# Reshaping a minibinder for an Acinetobacter baumannii phage protein

Target, a phage protein from Acinetobacter baumannii: MNLLPLAKLLQTKQVGITGQTIFVNMIPISAPKGVLLRNDLPGTEIDYELPGYFKTGFVVIVRDTSFDLAEQRMQRVSEVLTLNDTTVGDFHFNYCRPKTRPNAYPMSAGNLIELAAEYSVCGYEIKGE

Starting binder, 89 residues: SFKERRMLRKMREALKKYGFDPKDFEKYFEKFEKAFDKDPQAIMKVFMEMRPDVEKAIAEMPGLSEKEKQQKVADLNFDLYQALQEYLQ

The two are predicted to dock like this:
Amino acid sequence: MNLLPLAKLLQTKQVGITGQTIFVNMIPISAPKGVLLRNDLPGTEIDYELPGYFKTGFVVIVRDTSFDLAEQRMQRVSEVLTLNDTTVGDFHFNYCRPKTRPNAYPMSAGNLIELAAEYSVCGYEIKGE
Amino acid sequence: SFKERRMLRKMREALKKYGFDPKDFEKYFEKFEKAFDKDPQAIMKVFMEMRPDVEKAIAEMPGLSEKEKQQKVADLNFDLYQALQEYLQ
Repeated sequence: MNLLPLAKLLQTKQVGITGQTIFVNMIPISAPKGVLLRNDLPGTEIDYELPGYFKTGFVVIVRDTSFDLAEQRMQRVSEVLTLNDTTVGDFHFNYCRPKTRPNAYPMSAGNLIELAAEYSVCGYEIKGE
Repeated sequence: SFKERRMLRKMREALKKYGFDPKDFEKYFEKFEKAFDKDPQAIMKVFMEMRPDVEKAIAEMPGLSEKEKQQKVADLNFDLYQALQEYLQ
């Protein structure tokens, strides 16, 4: 699914800045902290009767210098991305919510801590007219 | 390729939309063209190098409050990042 509307929502709610501390699908190696929104590996199933519709999962990964800061960052993400019947830009979200509690990534690089949580999401693209 | 030219066009259009001459950032567009032959991380590296100069250019704009500068930074960064993400998809 297109994760940019959710990344923009995080920026609007002052969780971070897209392209600096909020990223979609790929995070720069040099980024010292932030949020990554990543699609699930299976991809989004296409519904030919409802072509703008999506019902899928994505992963939120937060990066920071300590577990406490990473947990705080993940908490801020969950407060913003817990949605029910909410329109964000050209998308309507029936729901968006954490599916799992945050869990530590094994083999975090350097002195950085990463936490990951799966999200469930359902909604549709709002078509003009 | 068409996707490469489209990304650079959209980034130039975003700079123009916010009052900048894209020629002032041409060194970054040349770096993007070279990075297209490598990998997505090389493209992200160029993007991360360009952002501080864009933000500095906004900070130096006359006639804007700090709140207006912050909003312009957020909007322009999103438009540039959107062009990048559409290419990477």

The site on the target includes helical Leu4, Lys8 and Gln11, a loop carrying Ile17 to Gln20, strand residues Phe23 and Val24, and a loop carrying Met26 to Ile29. The binder meets it with helices 3 and 4. None of these binders has been made or assayed; all structures and binding effects are computed.

Each mutant is compared with the baseline, the best design up to that point. Swaps always refer to binder residues.

## 1. Met44Lys + Tyr81Met

In helix 3, Met44 rests against target Phe23 and Pro28. In helix 4, Tyr81 contacts target Leu4, Thr18, Gly19 and Phe23 and hydrogen-bonds to the Val24 backbone.

The mutant is predicted to bind far worse, with no reliable docking arrangement. Either placing a charge against nonpolar surface or removing the ring could be responsible.

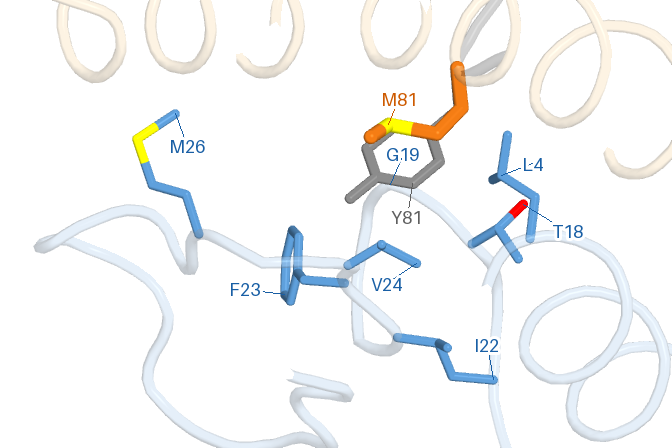
Tyr81Met laid onto the baseline's pose, with the old side chain gray, the new one orange, and target residues including Leu4, Phe23 and Val24 blue. Only one of the repeated predictions is pictured each time, with dashes for its possible hydrogen bonds; the discussion ignores those that don't recur across predictions.

## 2. Tyr81Ile

Here Tyr81, which spans target Leu4 to Phe23, changes alone.

The swap is predicted to diminish binding sharply, and the binder's placement becomes uncertain. Isoleucine is hydrophobic, but probably too short and branched to replace a flat, hydroxyl-tipped ring.

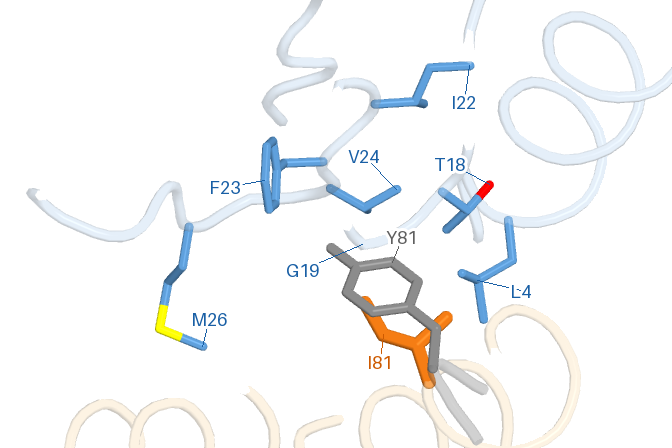
Tyr81Ile with target Leu4, Thr18, Gly19, Phe23 and Val24.

## 3. Met44Leu + Asn77Ser

Met44 touches target Phe23 and Pro28, while Asn77 in helix 4 leans on target Ile17.

The pair is predicted to boost binding and becomes the baseline. Leu44 lies against target Met26 and Pro28, Ser77 only grazes Ile17 and Thr18, and binder Arg51 loses contact with target Gly19. Leucine may suit this nonpolar loop, though neither swap can be credited separately.

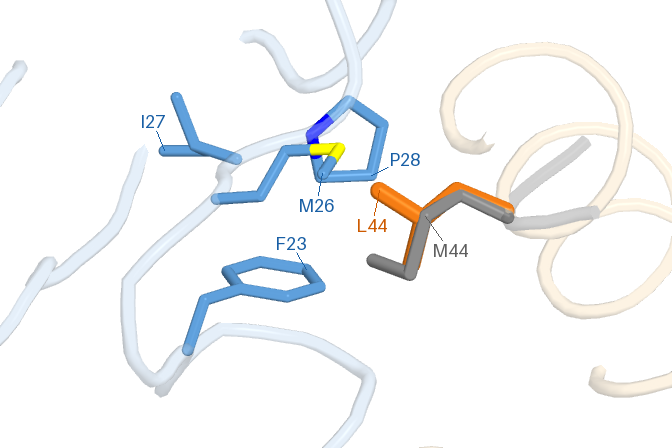
Met44Leu with target Phe23, Met26, Ile27 and Pro28.

## 4. Pro52Ala

Pro52 sits in helix 3 and has no lasting contact with the target.

This mutant is predicted to bind better, so Ala52 is kept. Alanine is equally detached, leaving no explanation in the contacts. It may steady the helix by restoring the backbone NH that proline lacks.

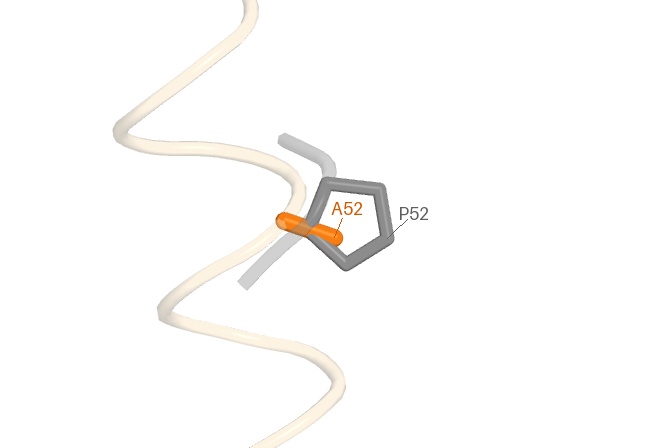
Pro52Ala, with no target residue near enough to draw.

## 5. Leu44Asp + Glu55His

In the current baseline, Leu44 covers target Met26, Ile27 and Pro28. Glu55, further along helix 3, brushes target Gln20.

Together the swaps are predicted to diminish binding greatly. Asp44 retains only Pro28, His55 makes no persistent contact, and binder Gln41 loses its hydrogen bond to the target Ile27 backbone. A carboxylate against nonpolar surface is the likelier culprit, but His55 may contribute.

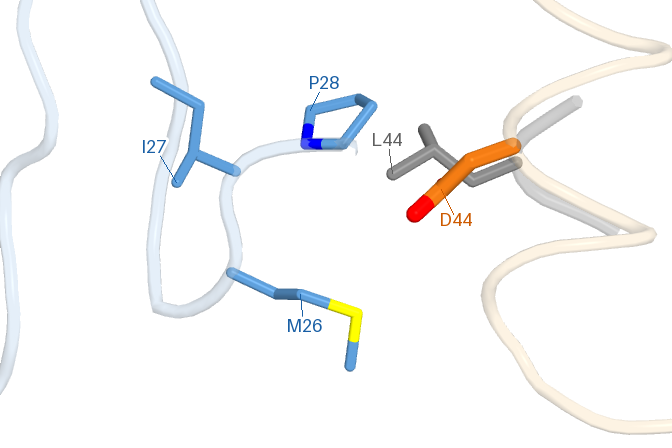
Leu44Asp with target Met26, Ile27 and Pro28.

## 6. Gln85Phe

Gln85 in helix 4 touches target Leu4 and hydrogen-bonds to the Val24 backbone.

Predicted binding is essentially unchanged, and Gln85 stays. Phe85 lies against target Asn2, Leu4 and Val24, so added packing may offset the lost hydrogen bond.

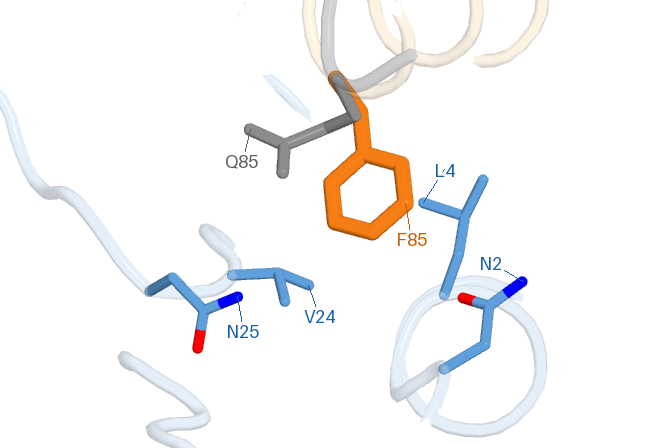
Gln85Phe with target Asn2, Leu4, Val24 and Asn25.

## 7. Pro40Leu + Arg51Val

Both positions lie in helix 3, Pro40 against target Met26 and Arg51 against target Gln20.

The mutant is predicted to bind much worse. The new residues keep those partners, although binder Leu44 loses target Ile27. So small a change explains little. Proline may help shape the start of the helix, or branched valine may fit it poorly.

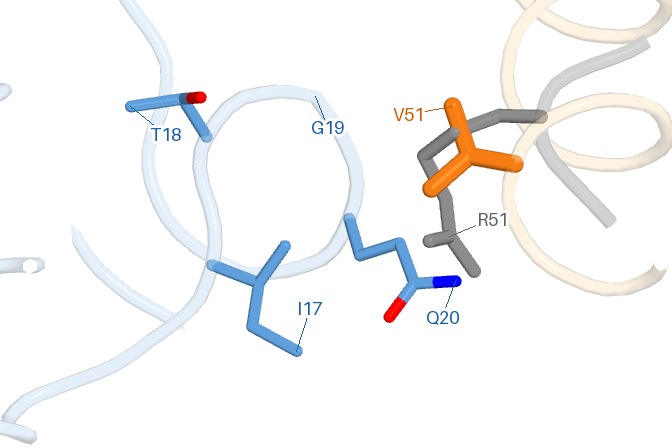
Arg51Val with target Ile17, Thr18, Gly19 and Gln20.

## 8. Tyr81Asn

A small amide replaces the ring that contacts target Leu4, Thr18, Gly19 and Phe23 and bonds to Val24.

A large loss of binding is predicted, and no dependable pose emerges. Asparagine can donate a hydrogen bond, but presumably lacks tyrosine's reach and broad face.

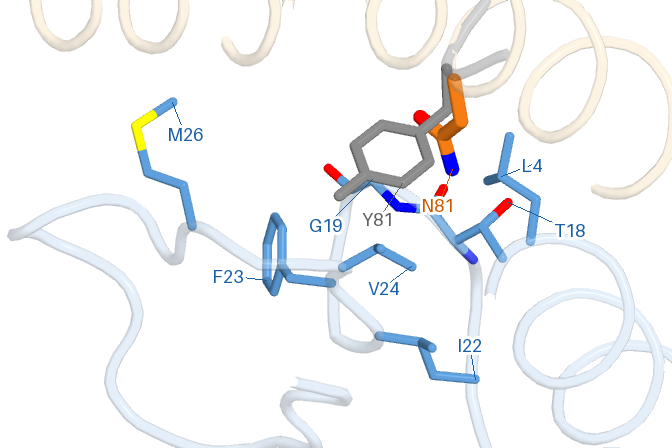
Tyr81Asn laid onto the baseline's pose, with target Leu4, Gly19, Phe23 and Val24.

## 9. Phe78His

Phe78 in helix 4 rests against target Lys8 and Thr18.

The mutant is predicted to bind about as well as the baseline, which stays in place. His78 contacts target Leu4 and Lys8 and hydrogen-bonds to Thr18, while binder Ser77 gains a bond to the Thr18 backbone. A polar ring seems acceptable on this partly polar surface.

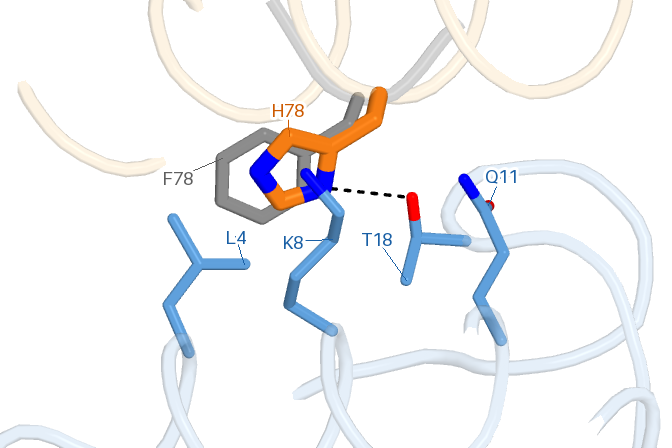
Phe78His with target Leu4, Lys8, Gln11 and Thr18.

## 10. Leu44Val + Ala74Asn

Leu44 spans target Met26 to Pro28. Ala74 in helix 4 touches target Gln11 and hydrogen-bonds to it through the binder backbone.

These swaps are predicted to diminish binding severely. Asn74 preserves the Gln11 interactions, whereas Val44 no longer reaches Ile27. Shorter reach may matter, but both newcomers also favor helices less than the residues they replace.

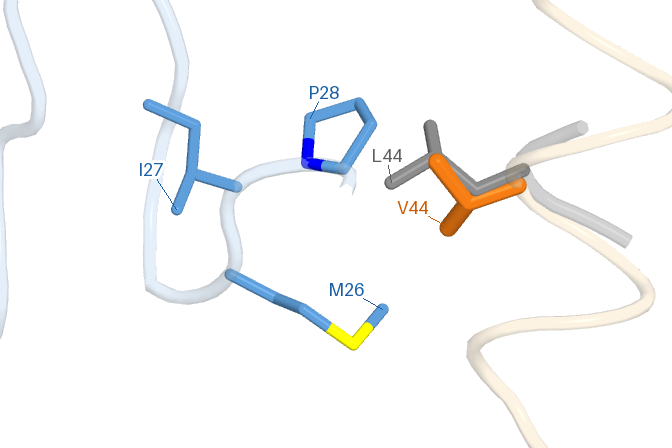
Leu44Val with target Met26, Ile27 and Pro28.

## 11. Arg51Gly

Arg51 lies against target Gln20.

Removing its side chain is predicted to boost binding, and Gly51 joins the baseline. Glycine only skims Gln20, which now meets binder Met48. The freed space may let helix 3 settle against the loop, something the bulkier valine of mutant 7 might not permit.

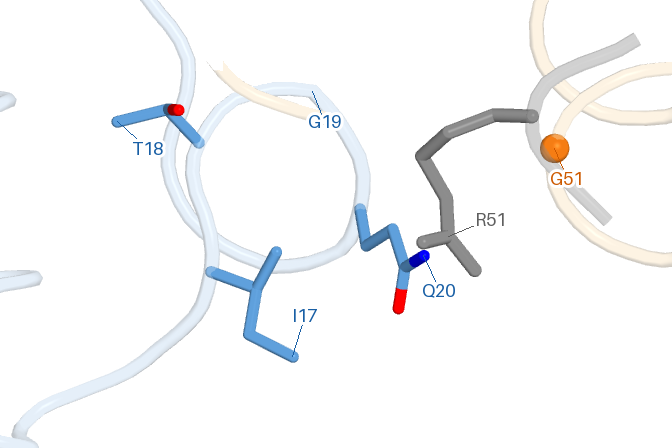
Arg51Gly with target Ile17, Thr18, Gly19 and Gln20.

## 12. Phe78Val

In this baseline, Phe78 reaches target Leu4 as well as Lys8 and Thr18.

With valine, the binder is predicted to bind far worse. Only the Lys8 contact survives, suggesting that valine is too small to bridge the target's helix and loop.

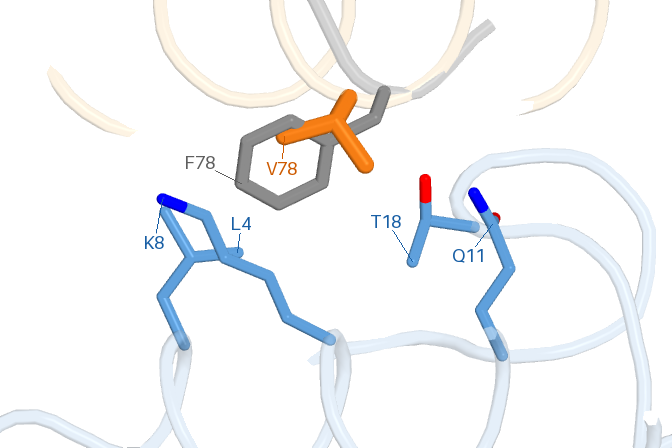
Phe78Val with target Leu4, Lys8, Gln11 and Thr18.

## 13. Tyr81Phe

This swap removes just the hydroxyl, which bonds to the target Val24 backbone, from the ring touching Leu4, Thr18, Gly19 and Phe23.

It is predicted to diminish binding, though less drastically than the earlier swaps here. Phe81 keeps the ring contacts and touches Val24 without bonding to it. Binder Met48 gains target Ala31 and a backbone hydrogen bond to Gln20, while binder Gln82 loses Leu4. Both ring and hydroxyl appear to contribute.

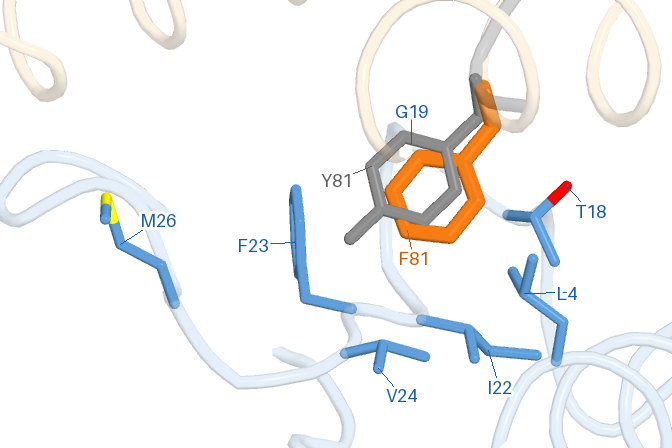
Tyr81Phe with target Leu4, Thr18, Gly19, Phe23 and Val24.

## 14. Asp75Pro

Asp75 in helix 4 makes only glancing contact with target Gln11.

The mutant is predicted to bind worse. Pro75 touches Gln11 just as lightly, so the cost probably comes from distorting the helix that presents binder residues 74, 78 and 81.

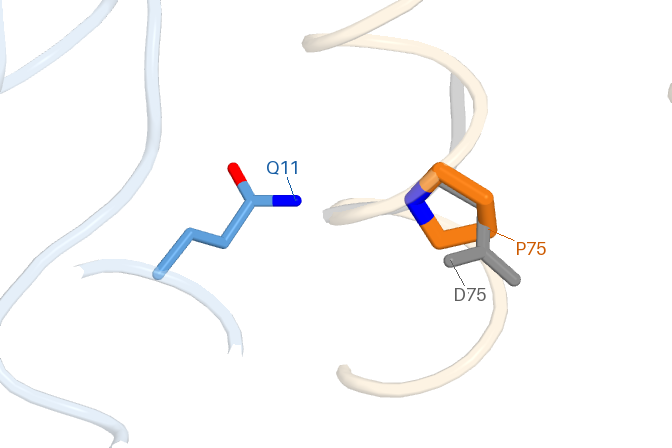
Asp75Pro with target Gln11.

## 15. Gln41Arg + Phe78Val

Gln41 in helix 3 touches target Met26 and Ile29 and hydrogen-bonds to the backbone of Ile27 and Ile29. Phe78 contacts target Leu4, Lys8 and Thr18.

Predicted binding falls steeply, and the docking is unresolved. Arginine may be unable to reproduce glutamine's backbone bonds, but Phe78Val is very damaging alone, so the arginine's share is unclear.

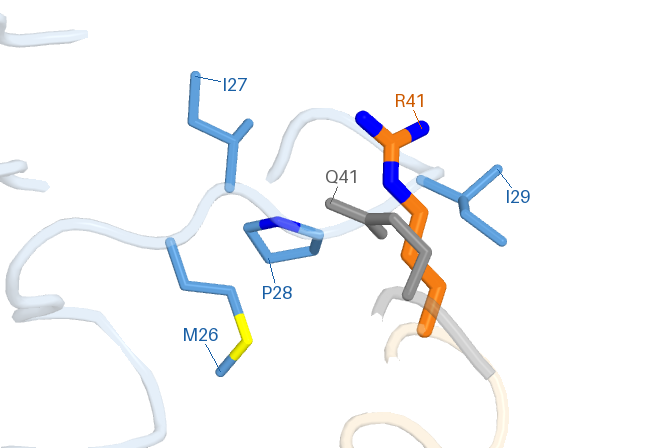
Gln41Arg with target Met26, Ile27, Pro28 and Ile29.

## 16. Phe78Leu

Leucine replaces the ring lying against target Leu4, Lys8 and Thr18.

The swap is predicted to diminish binding, though less than valine does. Leu78 holds Lys8 and Thr18 but misses Leu4, and binder Met48 loses target Gln20. Since histidine is tolerated, ring shape and reach seem to matter more than hydrophobicity.

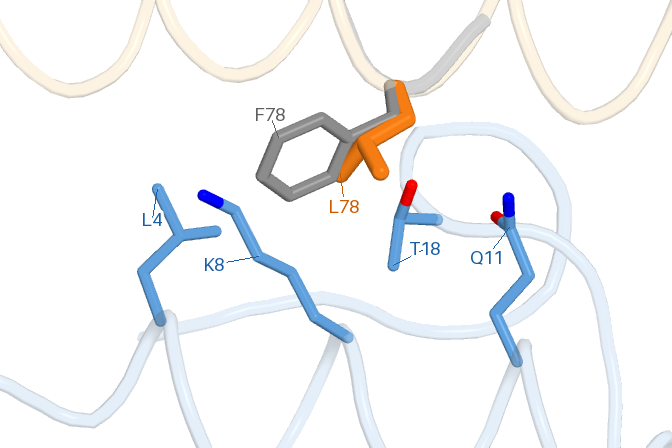
Phe78Leu with target Leu4, Lys8, Gln11 and Thr18.

## 17. Asp37Glu + Ala74Glu

Asp37 in helix 2 has no stable target contact. Ala74 touches target Gln11 and bonds to it through the binder backbone.

The pair is predicted to boost binding, and both swaps are kept. Glu74 preserves the Gln11 interactions and adds a hydrogen bond to target Gln14, while Glu37 remains out of contact. The new bond is a plausible cause, although its effect is not isolated.

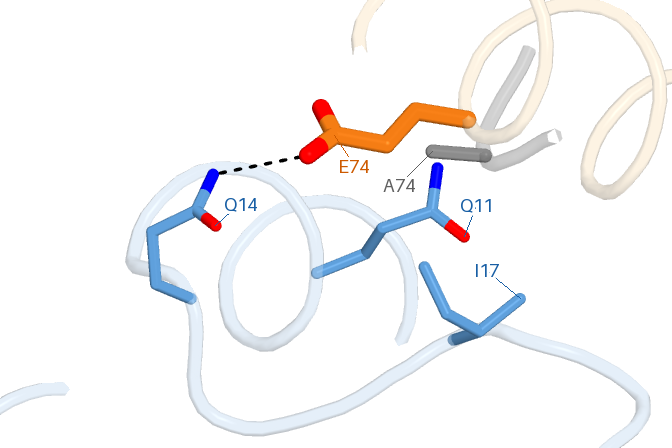
Ala74Glu with target Gln11, Gln14 and Ile17.

## The resulting design

Mutant 17 is the best overall, carrying Asp37Glu, Met44Leu, Arg51Gly, Pro52Ala, Ala74Glu and Asn77Ser. It is predicted to bind far better than the starting binder, with a confidently modelled interface.

Final sequence: SFKERRMLRKMREALKKYGFDPKDFEKYFEKFEKAFEKDPQAILKVFMEMGADVEKAIAEMPGLSEKEKQQKVEDLSFDLYQALQEYLQ

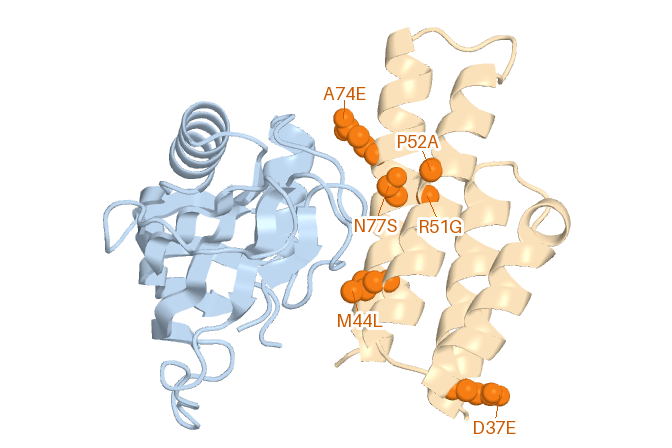
The final complex, with the target pale blue, the binder pale orange, and side chains that differ from the start as orange spheres.

## What this target wants

The predictions favor two rings on binder helix 4. Position 81 wants tyrosine, which covers target Leu4, Thr18, Gly19 and Phe23 and bonds to the Val24 backbone. Position 78 accepts phenylalanine or histidine against target Leu4, Lys8 and Thr18. Position 85 tolerates glutamine or phenylalanine, and glutamate at 74 can reach target Gln14.

On helix 3, the favored design sets Pro40, Leu44 and Met48 against the nonpolar surface of target Phe23, Met26 and Pro28, with Gln41 bonding to the loop backbone. Glycine is preferred to arginine at 51, and alanine to proline at 52.

The predictions argue against nonaromatic residues at 78 or 81 and proline at 75. Charged or shorter side chains at 44 also look unfavorable, though that evidence comes only from paired swaps.